Side-chain requirements of a minibinder for dTDP-4-dehydrorhamnose 3,5-epimerase

Binding beside an exposed β-strand poses a twofold chemical problem. Backbone groups must exchange water for well-aligned hydrogen bonds, while the neighbouring side chains must fit a surface that mixes polar and nonpolar groups. This problem was examined with a 65-residue minibinder against dTDP-4-dehydrorhamnose 3,5-epimerase from Actinomycetes. All interfaces were predicted, and the changes in binding were estimated from them by a computational model rather than measured.

Target sequence: MTTPDGNAIQETPIDGLVVIRLKQGEDARGTVREFYRSSAWAVDGPASLVAGPWVQVNVTETRRGAVRGLHGEAMNKLVGVVSGEAMGVYLDARPGSRTHGAVVTCSLVKGVQVFVPQGVCNGFQAVADDTQYLYCFDQEWRPGMPGTAFSPLSPDLGITWPIPVDRGDPAQISAKDRDAPLWSSQQR

Starting binder sequence: DILDDLDSPDWLPIHYKFKGVRYVIYSRGDEDTGDYIVVTVTVDPDGNVYVVITVNGVEVERKRL

Predicted starting complex, target first:
Amino acid sequence: MTTPDGNAIQETPIDGLVVIRLKQGEDARGTVREFYRSSAWAVDGPASLVAGPWVQVNVTETRRGAVRGLHGEAMNKLVGVVSGEAMGVYLDARPGSRTHGAVVTCSLVKGVQVFVPQGVCNGFQAVADDTQYLYCFDQEWRPGMPGTAFSPLSPDLGITWPIPVDRGDPAQISAKDRDAPLWSSQQR
Amino acid sequence: DILDDLDSPDWLPIHYKFKGVRYVIYSRGDEDTGDYIVVTVTVDPDGNVYVVITVNGVEVERKRL
């Protein structure tokens, strides 16, 4: 599916989780892409939520092999890499969802974004050195805001991280993320 | 054969896991026709492999590997 501005949208089986490929202009100097333009998302269906409004933008610099997540704060998010590369992981932790416990993973490269609906936990591993990962939030983040978190090392995610994670290495995983509750597919 | 081309960088694969079933979903546009092509590869818990191909949301092929 293609927007009027030439962005490609891929819906996922997780309701509201959408993968986006941005149109990129190219010349001899390199490329230009619009990370966000609200009028580009004046479309029907779940992708219309990409229109925002986005009220806070964060960028992390993440070393190759480091993992952040899985976090499901009380907000929608639009995420992608500014530079570098990551594997993104998305867990549907929404109570009552028909896909509760489902996991999507995808490669995040230049021009690829994911819209993450509230209640879907997101995380990533940087697979290139000093990946610049950008988040747009539709709520301002604050300590202690409502949400969920699960350890990215949970076996029931059923994923293989591209770079093995040493749980004892603080350069790969923070203690807070490592020690977050384990996701269990048997919690029904 | 579209299946022989799936390792091309033109495809955007996503991986989906739910209830013991694993999916790899490949999508791309066709610049010549404007079509949107999706190839879904499914591996069920018993290890059976299925392929479904859609063009513009319409199934055009289904087979078991």
């Amino acid at each position: 599916m293609t927007t009027p501005d030439g962005n490609a949208i891929q819906e996922t089986p997780i309701d509201g989780l959408v993968v986006i490929r941005l149109k990129q202009g190219e010349d001899a100097r390199g490329t230009v892409r619009e990370f966000y333009r609200s009028s580009a998302w004046a479309v029907d269906g779940p992708a219309s939520l990409v229109a925002g409004p986005w009220v806070q933008v964060n960028v992390t610099e993440t070393r190759r092999g480091a993992v952040r997540g899985l976090h499901g704060e009380a907000m929608n998010k639009l995420v992608g890499v500014v530079s570098g590369e990551a594997m993104g992981v998305y867990l549907d932790a929404r109570p009552g969802s028909r896909t509760h416990g489902a996991v999507v993973t995808c490669s995040l490269v230049k021009g690829v974004q994911v819209f993450v609906p509230q209640g879907v936990c997101n995380g990533f591993q940087a697979v290139a050195d000093d990946t610049q990962y950008l988040y747009c939030f539709d709520q301002e983040w604050r300590p202690g805001m409502p949400g969920t978190a699960f350890s990215p090392l949970s076996p029931d995610l059923g994923i293989t991280w591209p770079i093995p994670v040493d749980r004892g290495d603080p350069a790969q995983i923070s203690a807070k993320d490592r020690d977050a509750p384990l996701w269990s597919s048997q919690q029904r | 054969d579209i299946l022989d081309d799936l390792d091309s960088p033109d495809w955007l694969p996503i991986h989906y896991k739910f209830k013991g079933v694993r999916y790899v979903i490949y999508s791309r546009g066709d610049e010549d026709t404007g079509d949107y092509i999706v190839v879904t590869v499914t591996v069920d818990p018993d290890g059976n492999v299925y392929v479904v191909i859609t063009v513009n949301g319409v199934e055009v092929e289904r087979k078991r590997l």

In the starting model, the binder's first strand paired with the target through backbone hydrogen bonds from H15 to target T105 and from K17 to target V103. Binder L12, I14, Y16 and F18 supplied nonpolar contacts along this strand, while on the second, I25 met target P13 and S27 hydrogen-bonded to target Q10. Each mutant was made from, and compared with, the best binder so far, termed the baseline.

1. H15P with Y36L was expected to reduce affinity greatly. Binder H15 had paired with target T105, while Y36, on the third strand, had only grazed target M1, I9 and Q10. The mutant could not be placed reliably on the target. Proline lacks an amide hydrogen and may have disrupted strand pairing, although its effect was not isolated.

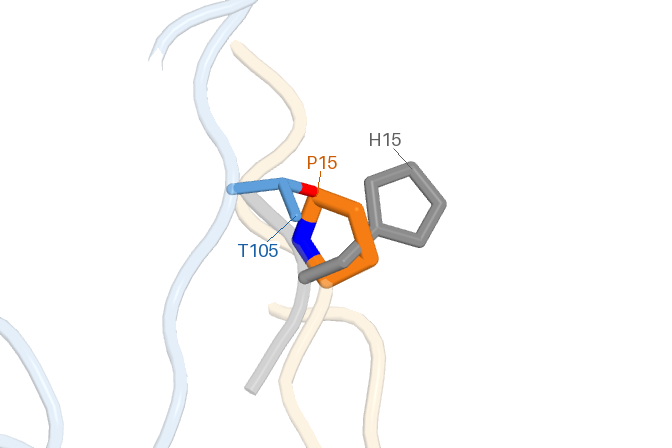
Binder edit H15P beside target T105, with the old side chain in gray, the new one in orange and target residues in blue. Each close-up shows one of several predicted models, with close polar atoms joined by dashes; the text follows the consensus of the predictions, so the two can differ.

2. The predicted effect of R28D with Y36I was strongly negative. Binder R28, on the second strand, had made no consistent target contact, and Y36 had made only marginal ones. No dependable binding geometry emerged for the mutant, and these sparse contacts did not explain the loss.

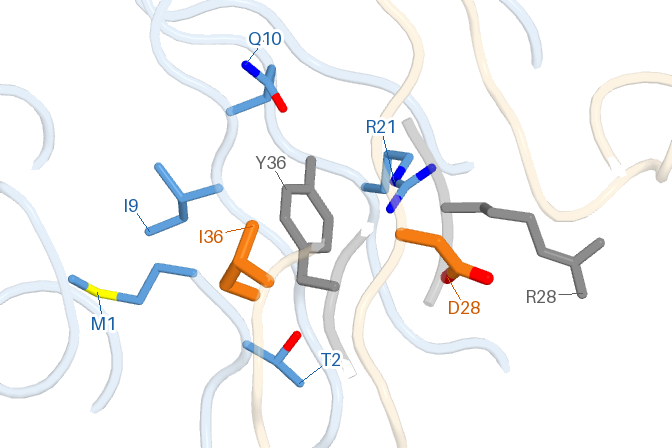
Y36I and R28D with target M1, T2, I9, Q10 and R21.

3. Y16I with S27R was expected to reduce affinity sharply. Binder Y16 had covered target P13, A102 and V104, and S27 had hydrogen-bonded to target Q10. The mutant's position was uncertain, so removal of the ring and introduction of a long, charged side chain both remained possible causes.

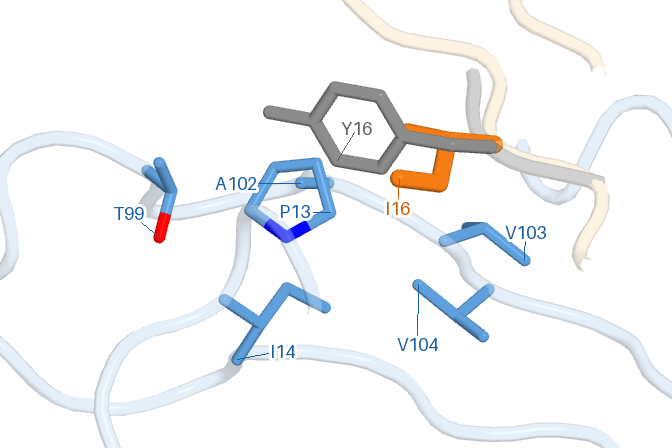
Y16I, laid onto the earlier design's pose, near target P13, A102 and V104.

4. F18H with S27F was expected to enhance affinity, and both edits entered the baseline. Binder H18 kept the contacts with target T99 and A102 and added a hydrogen bond to the backbone of target H100. Binder F27 gave up serine's hydrogen bond but lay across target A8, Q10 and V19. Elsewhere, binder L12 and Y23 gained contacts, while K17 lost those with target D156 and G158. Either the polar imidazole or the broader nonpolar coverage could have supplied the benefit.

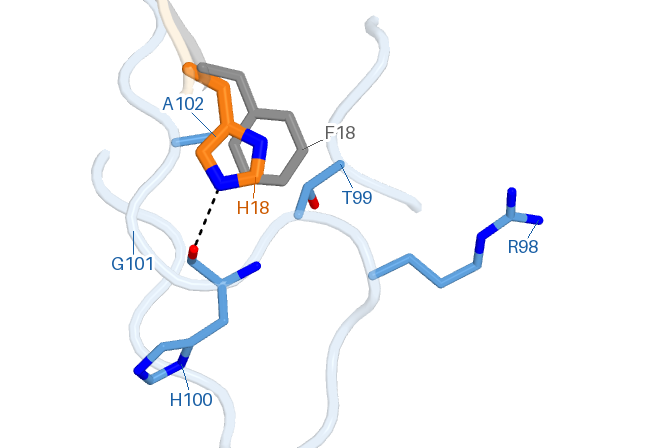
F18H beside target T99, H100 and A102.

5. For H15E with Y23F, the predicted effect was large and negative. Binder H15 had bonded to target T105 through its backbone, and Y23, on the second strand, had rested against target P13. Glutamate and phenylalanine could in principle preserve both interactions, so the contacts did not explain why no reliable complex was obtained.

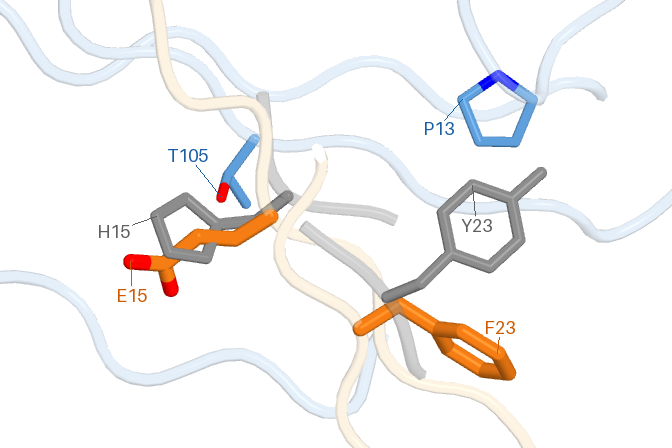
H15E and Y23F with target P13 and T105.

6. Combining W11Y with Y36T was expected to reduce affinity substantially. In the current baseline, binder Y36 lay against target M1 and A8 and hydrogen-bonded to target Q10 and the backbone of target I9. Threonine replaced this network with a hydrogen bond to target T2, whereas either residue at binder loop position 11 merely brushed target R21. The shorter reach at position 36 was a plausible cause, but was not tested alone.

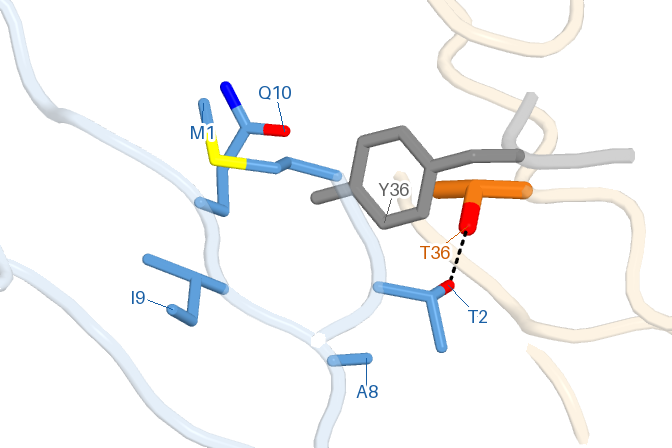
Y36T with target M1, T2, A8, I9 and Q10.

7. V38M alone had a strongly negative predicted effect. Binder V38, on the third strand, had sat against target Q10, and the mutant could not be positioned with confidence. A compact, β-branched residue favors strand geometry and probably fitted this space better than the longer, flexible methionine.

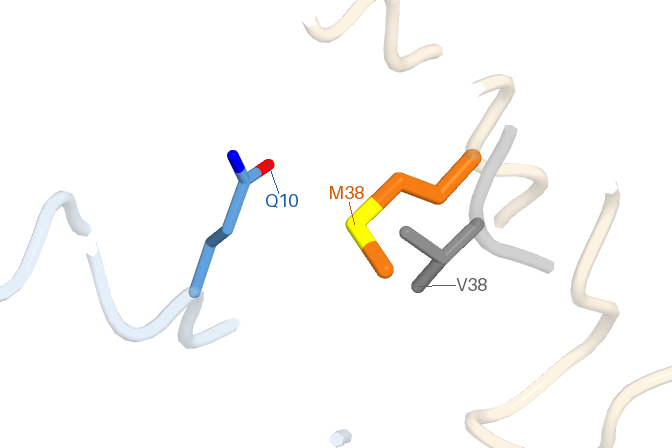
V38M beside target Q10.

8. Y36L with E61Y was expected to leave affinity essentially unchanged, and the baseline was retained. Binder L36 touched target M1 but lost tyrosine's hydrogen bonds, while position 61, on the fifth strand, formed no lasting contact before or after. New interactions from binder F27 to target R21 and from the binder G34 backbone to target T2 may have compensated. The tyrosine network thus appeared dispensable in this setting.

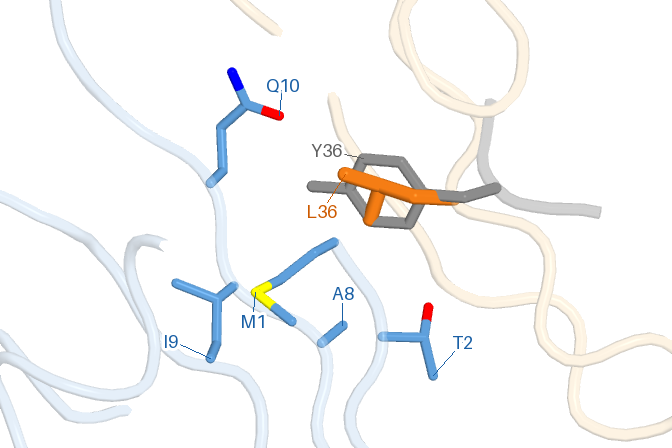
Y36L with target M1, T2, A8, I9 and Q10.

9. The predicted effect of K17H with G29V was positive, and this mutant became the baseline. Binder H17 preserved the backbone pairing with target V103, settled against that residue and hydrogen-bonded to the backbone of target L157. On the binder's second strand, V29 reached target T2, which glycine had not, and F27 gained contact with target R21. Both new side chains enlarged the interface, so neither could be credited alone.

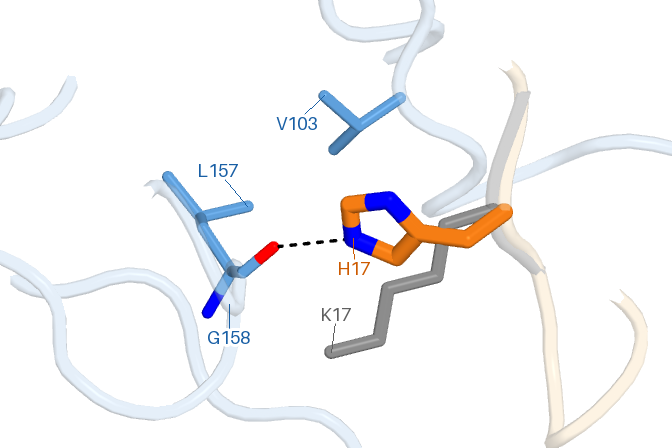
K17H with target V103, L157 and G158.

10. H18D was expected to reduce affinity markedly. Binder H18 had contacted target T99 and A102 and bonded to the backbone of target H100, whereas aspartate maintained no contact. A short carboxylate is costly to remove from water and offers little packing surface, which probably made it unsuitable where phenylalanine and histidine had both fitted.

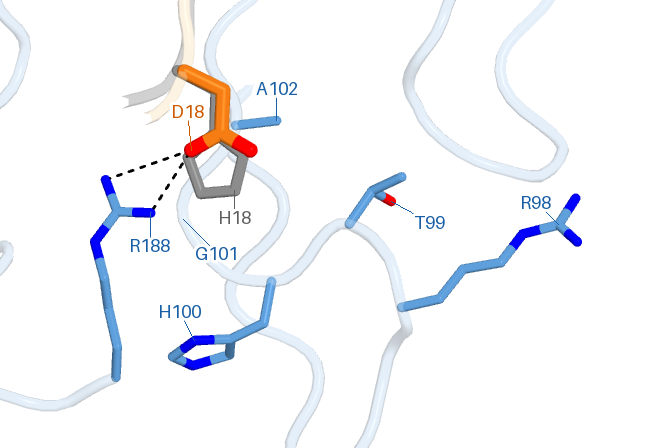
H18D near target R98, T99, H100, A102 and R188.

11. I14L with R28K had a negative predicted effect. At binder position 14, leucine retained target Q10 and V19 but exchanged target T12 for C106. Binder K28, like arginine, only skimmed target R21, to which binder F27 gained a backbone hydrogen bond. The altered branching at position 14 may have worsened the fit, although the paired edit left this uncertain.

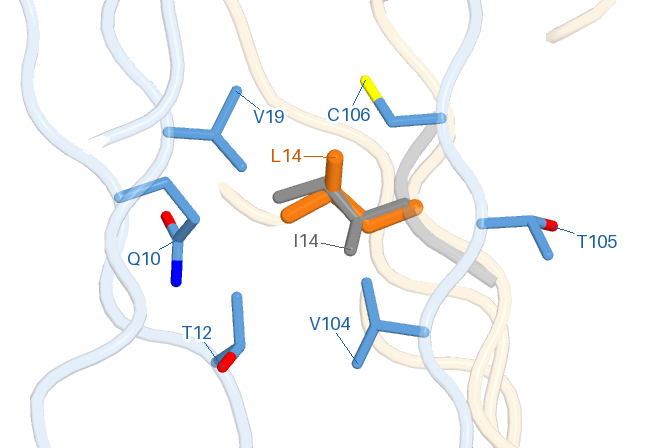
I14L among target Q10, T12, V19 and C106.

12. Y16W with F27S was expected to reduce affinity greatly. Binder W16 kept tyrosine's contacts with target P13, A102 and V104 but not with target I14. Binder S27 recovered its hydrogen bond to target Q10 while surrendering contact with target A8, V19 and R21, and the backbone bond from binder P9 to target R21 also disappeared. This suggested that a small polar group could not replace the phenyl ring, though tryptophan may have contributed.

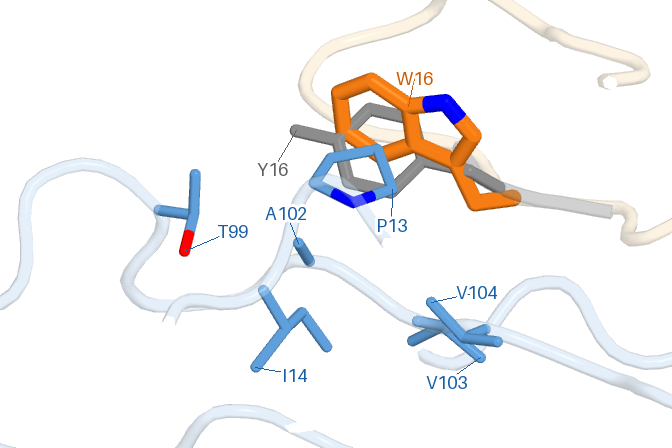
Y16W with target P13, I14, A102 and V104.

13. For Y16S with H18M, the predicted effect was about neutral, and neither edit was carried forward. Binder S16 still met target P13 and V104 but lost target I14 and A102. Binder M18 lay against target T99 and A102 without histidine's hydrogen bond. Neither position seemed strictly to require a ring, although opposing effects could have cancelled.

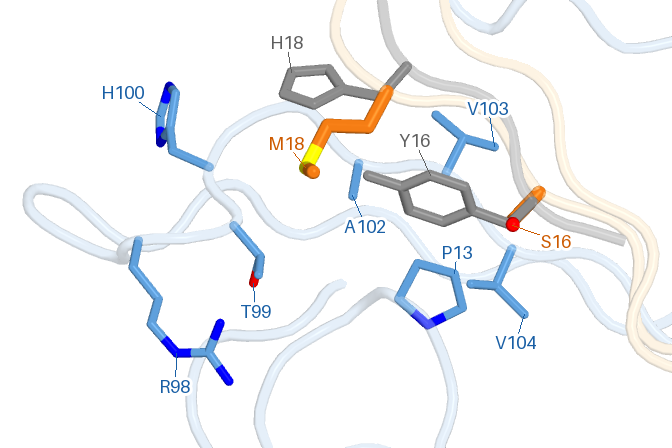
Y16S and H18M near target P13, T99, H100, A102 and V104.

14. Y16L with I25V was expected to reduce affinity considerably. Binder L16 retained only target P13 and V104, while V25 kept target Q10 but no longer reached target P13. Because serine had shed the same contacts at position 16 without a net penalty, shortening residue 25 was a reasonable suspect, though a poor fit of leucine could not be excluded.

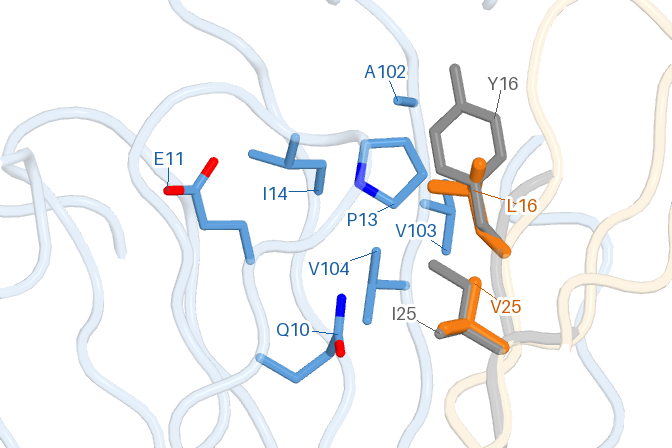
Y16L and I25V near target Q10, P13, A102 and V104.

15. Y23K was expected to enhance affinity and was adopted into the baseline. Binder Y23 had by this stage no persistent target contact, and lysine approached target P13 only lightly, while binder L12 lost contact with target C106. The gain belonged to this single edit, but the contacts did not account for it. Lysine may simply have suited a position at the solvated margin.

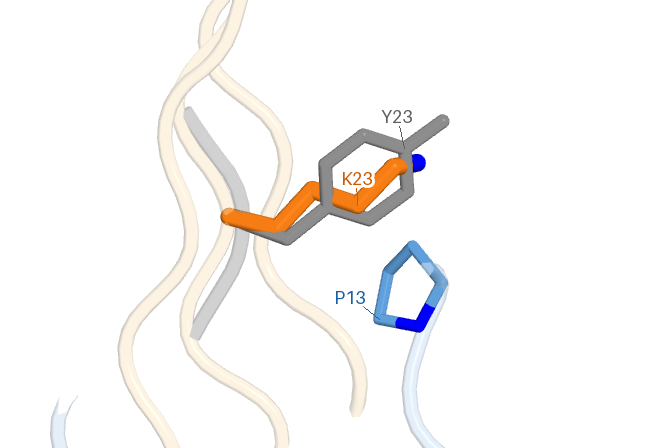
Y23K beside target P13.

16. The predicted effect of L12W with I25F was negative. Binder W12 kept leucine's contacts with target R21 and V112, added target S107 and V109, and hydrogen-bonded to the backbone of target S107. However, binder F25 retained target P13 without Q10, and binder P9 and I14 lost their links to target R21 and T12, respectively. The larger rings may have displaced neighbouring interactions worth more than those they added.

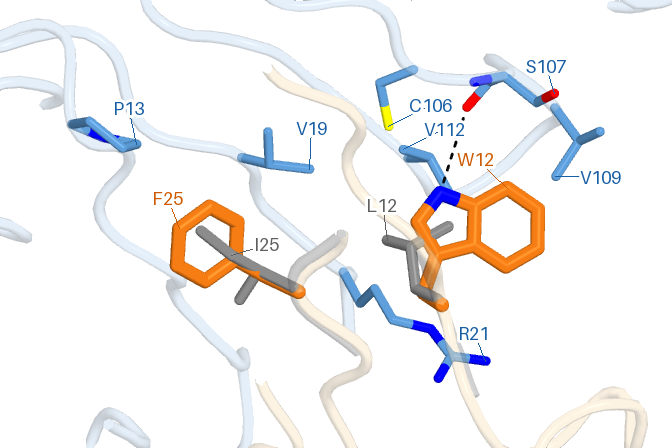
L12W and I25F with target P13, R21, S107, V109 and V112.

17. I25M with F27Y was expected to reduce affinity severely. Binder M25 kept target P13 but lost Q10, and binder Y27 held only target A8, relinquishing Q10, V19 and R21. Contacts from binder I14, V29 and V38 were also lost. An awkwardly placed hydroxyl, the loss of isoleucine's branched shape, or both may have shifted the sheet against the target.

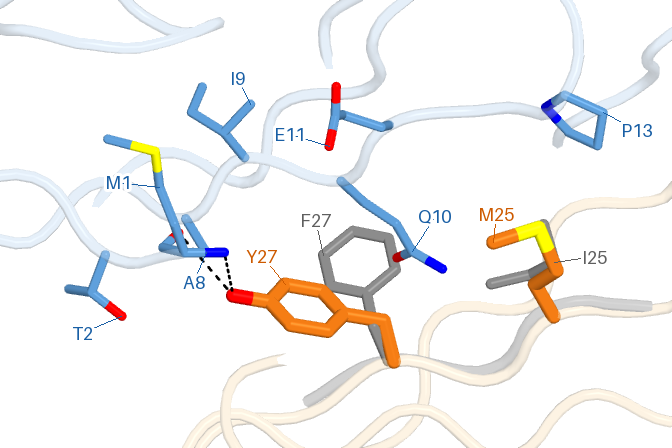
F27Y and I25M near target T2, A8, Q10 and P13.

The best design overall was mutant 15, which carried K17H, F18H, Y23K, S27F and G29V. Its interface was modelled with confidence, and together these edits were expected to enhance affinity greatly over the start.

Final binder sequence: DILDDLDSPDWLPIHYHHKGVRKVIYFRVDEDTGDYIVVTVTVDPDGNVYVVITVNGVEVERKRL

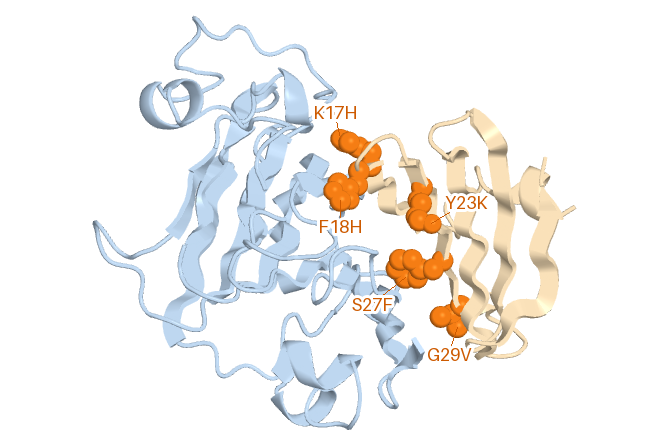
The whole final complex, with the target in pale blue, the binder in pale orange and side chains that differ from the start as orange spheres.

The predictions favored a binder whose first strand paired with target T105 and V103 through the backbones of positions 15 and 17. Histidines at binder positions 17 and 18 combined packing with hydrogen bonds to target loop backbones, although methionine at 18 was tolerated alongside serine at 16. Around target Q10, the preferred binder surface was nonpolar and closely fitted: isoleucine at 14, isoleucine at 25 reaching target P13, a compact valine at 38, and phenylalanine at 27 spanning target A8, V19 and R21. Binder L12, Y16, V29 and Y36 extended this surface, with leucine an apparent alternative at 36, and lysine was preferred to tyrosine at the peripheral position 23.

The clearest binder residues to avoid were aspartate at 18 and methionine at 38, each unfavorable alone. With less certainty, because the edits came in pairs, the predictions also disfavored proline or glutamate at 15, replacement of isoleucine at 14 or 25, polar or charged groups at 27, and β-branched residues at 36. Overall, they favored preserving the strand pairing and the close fit around target Q10 over adding contacts at their expense.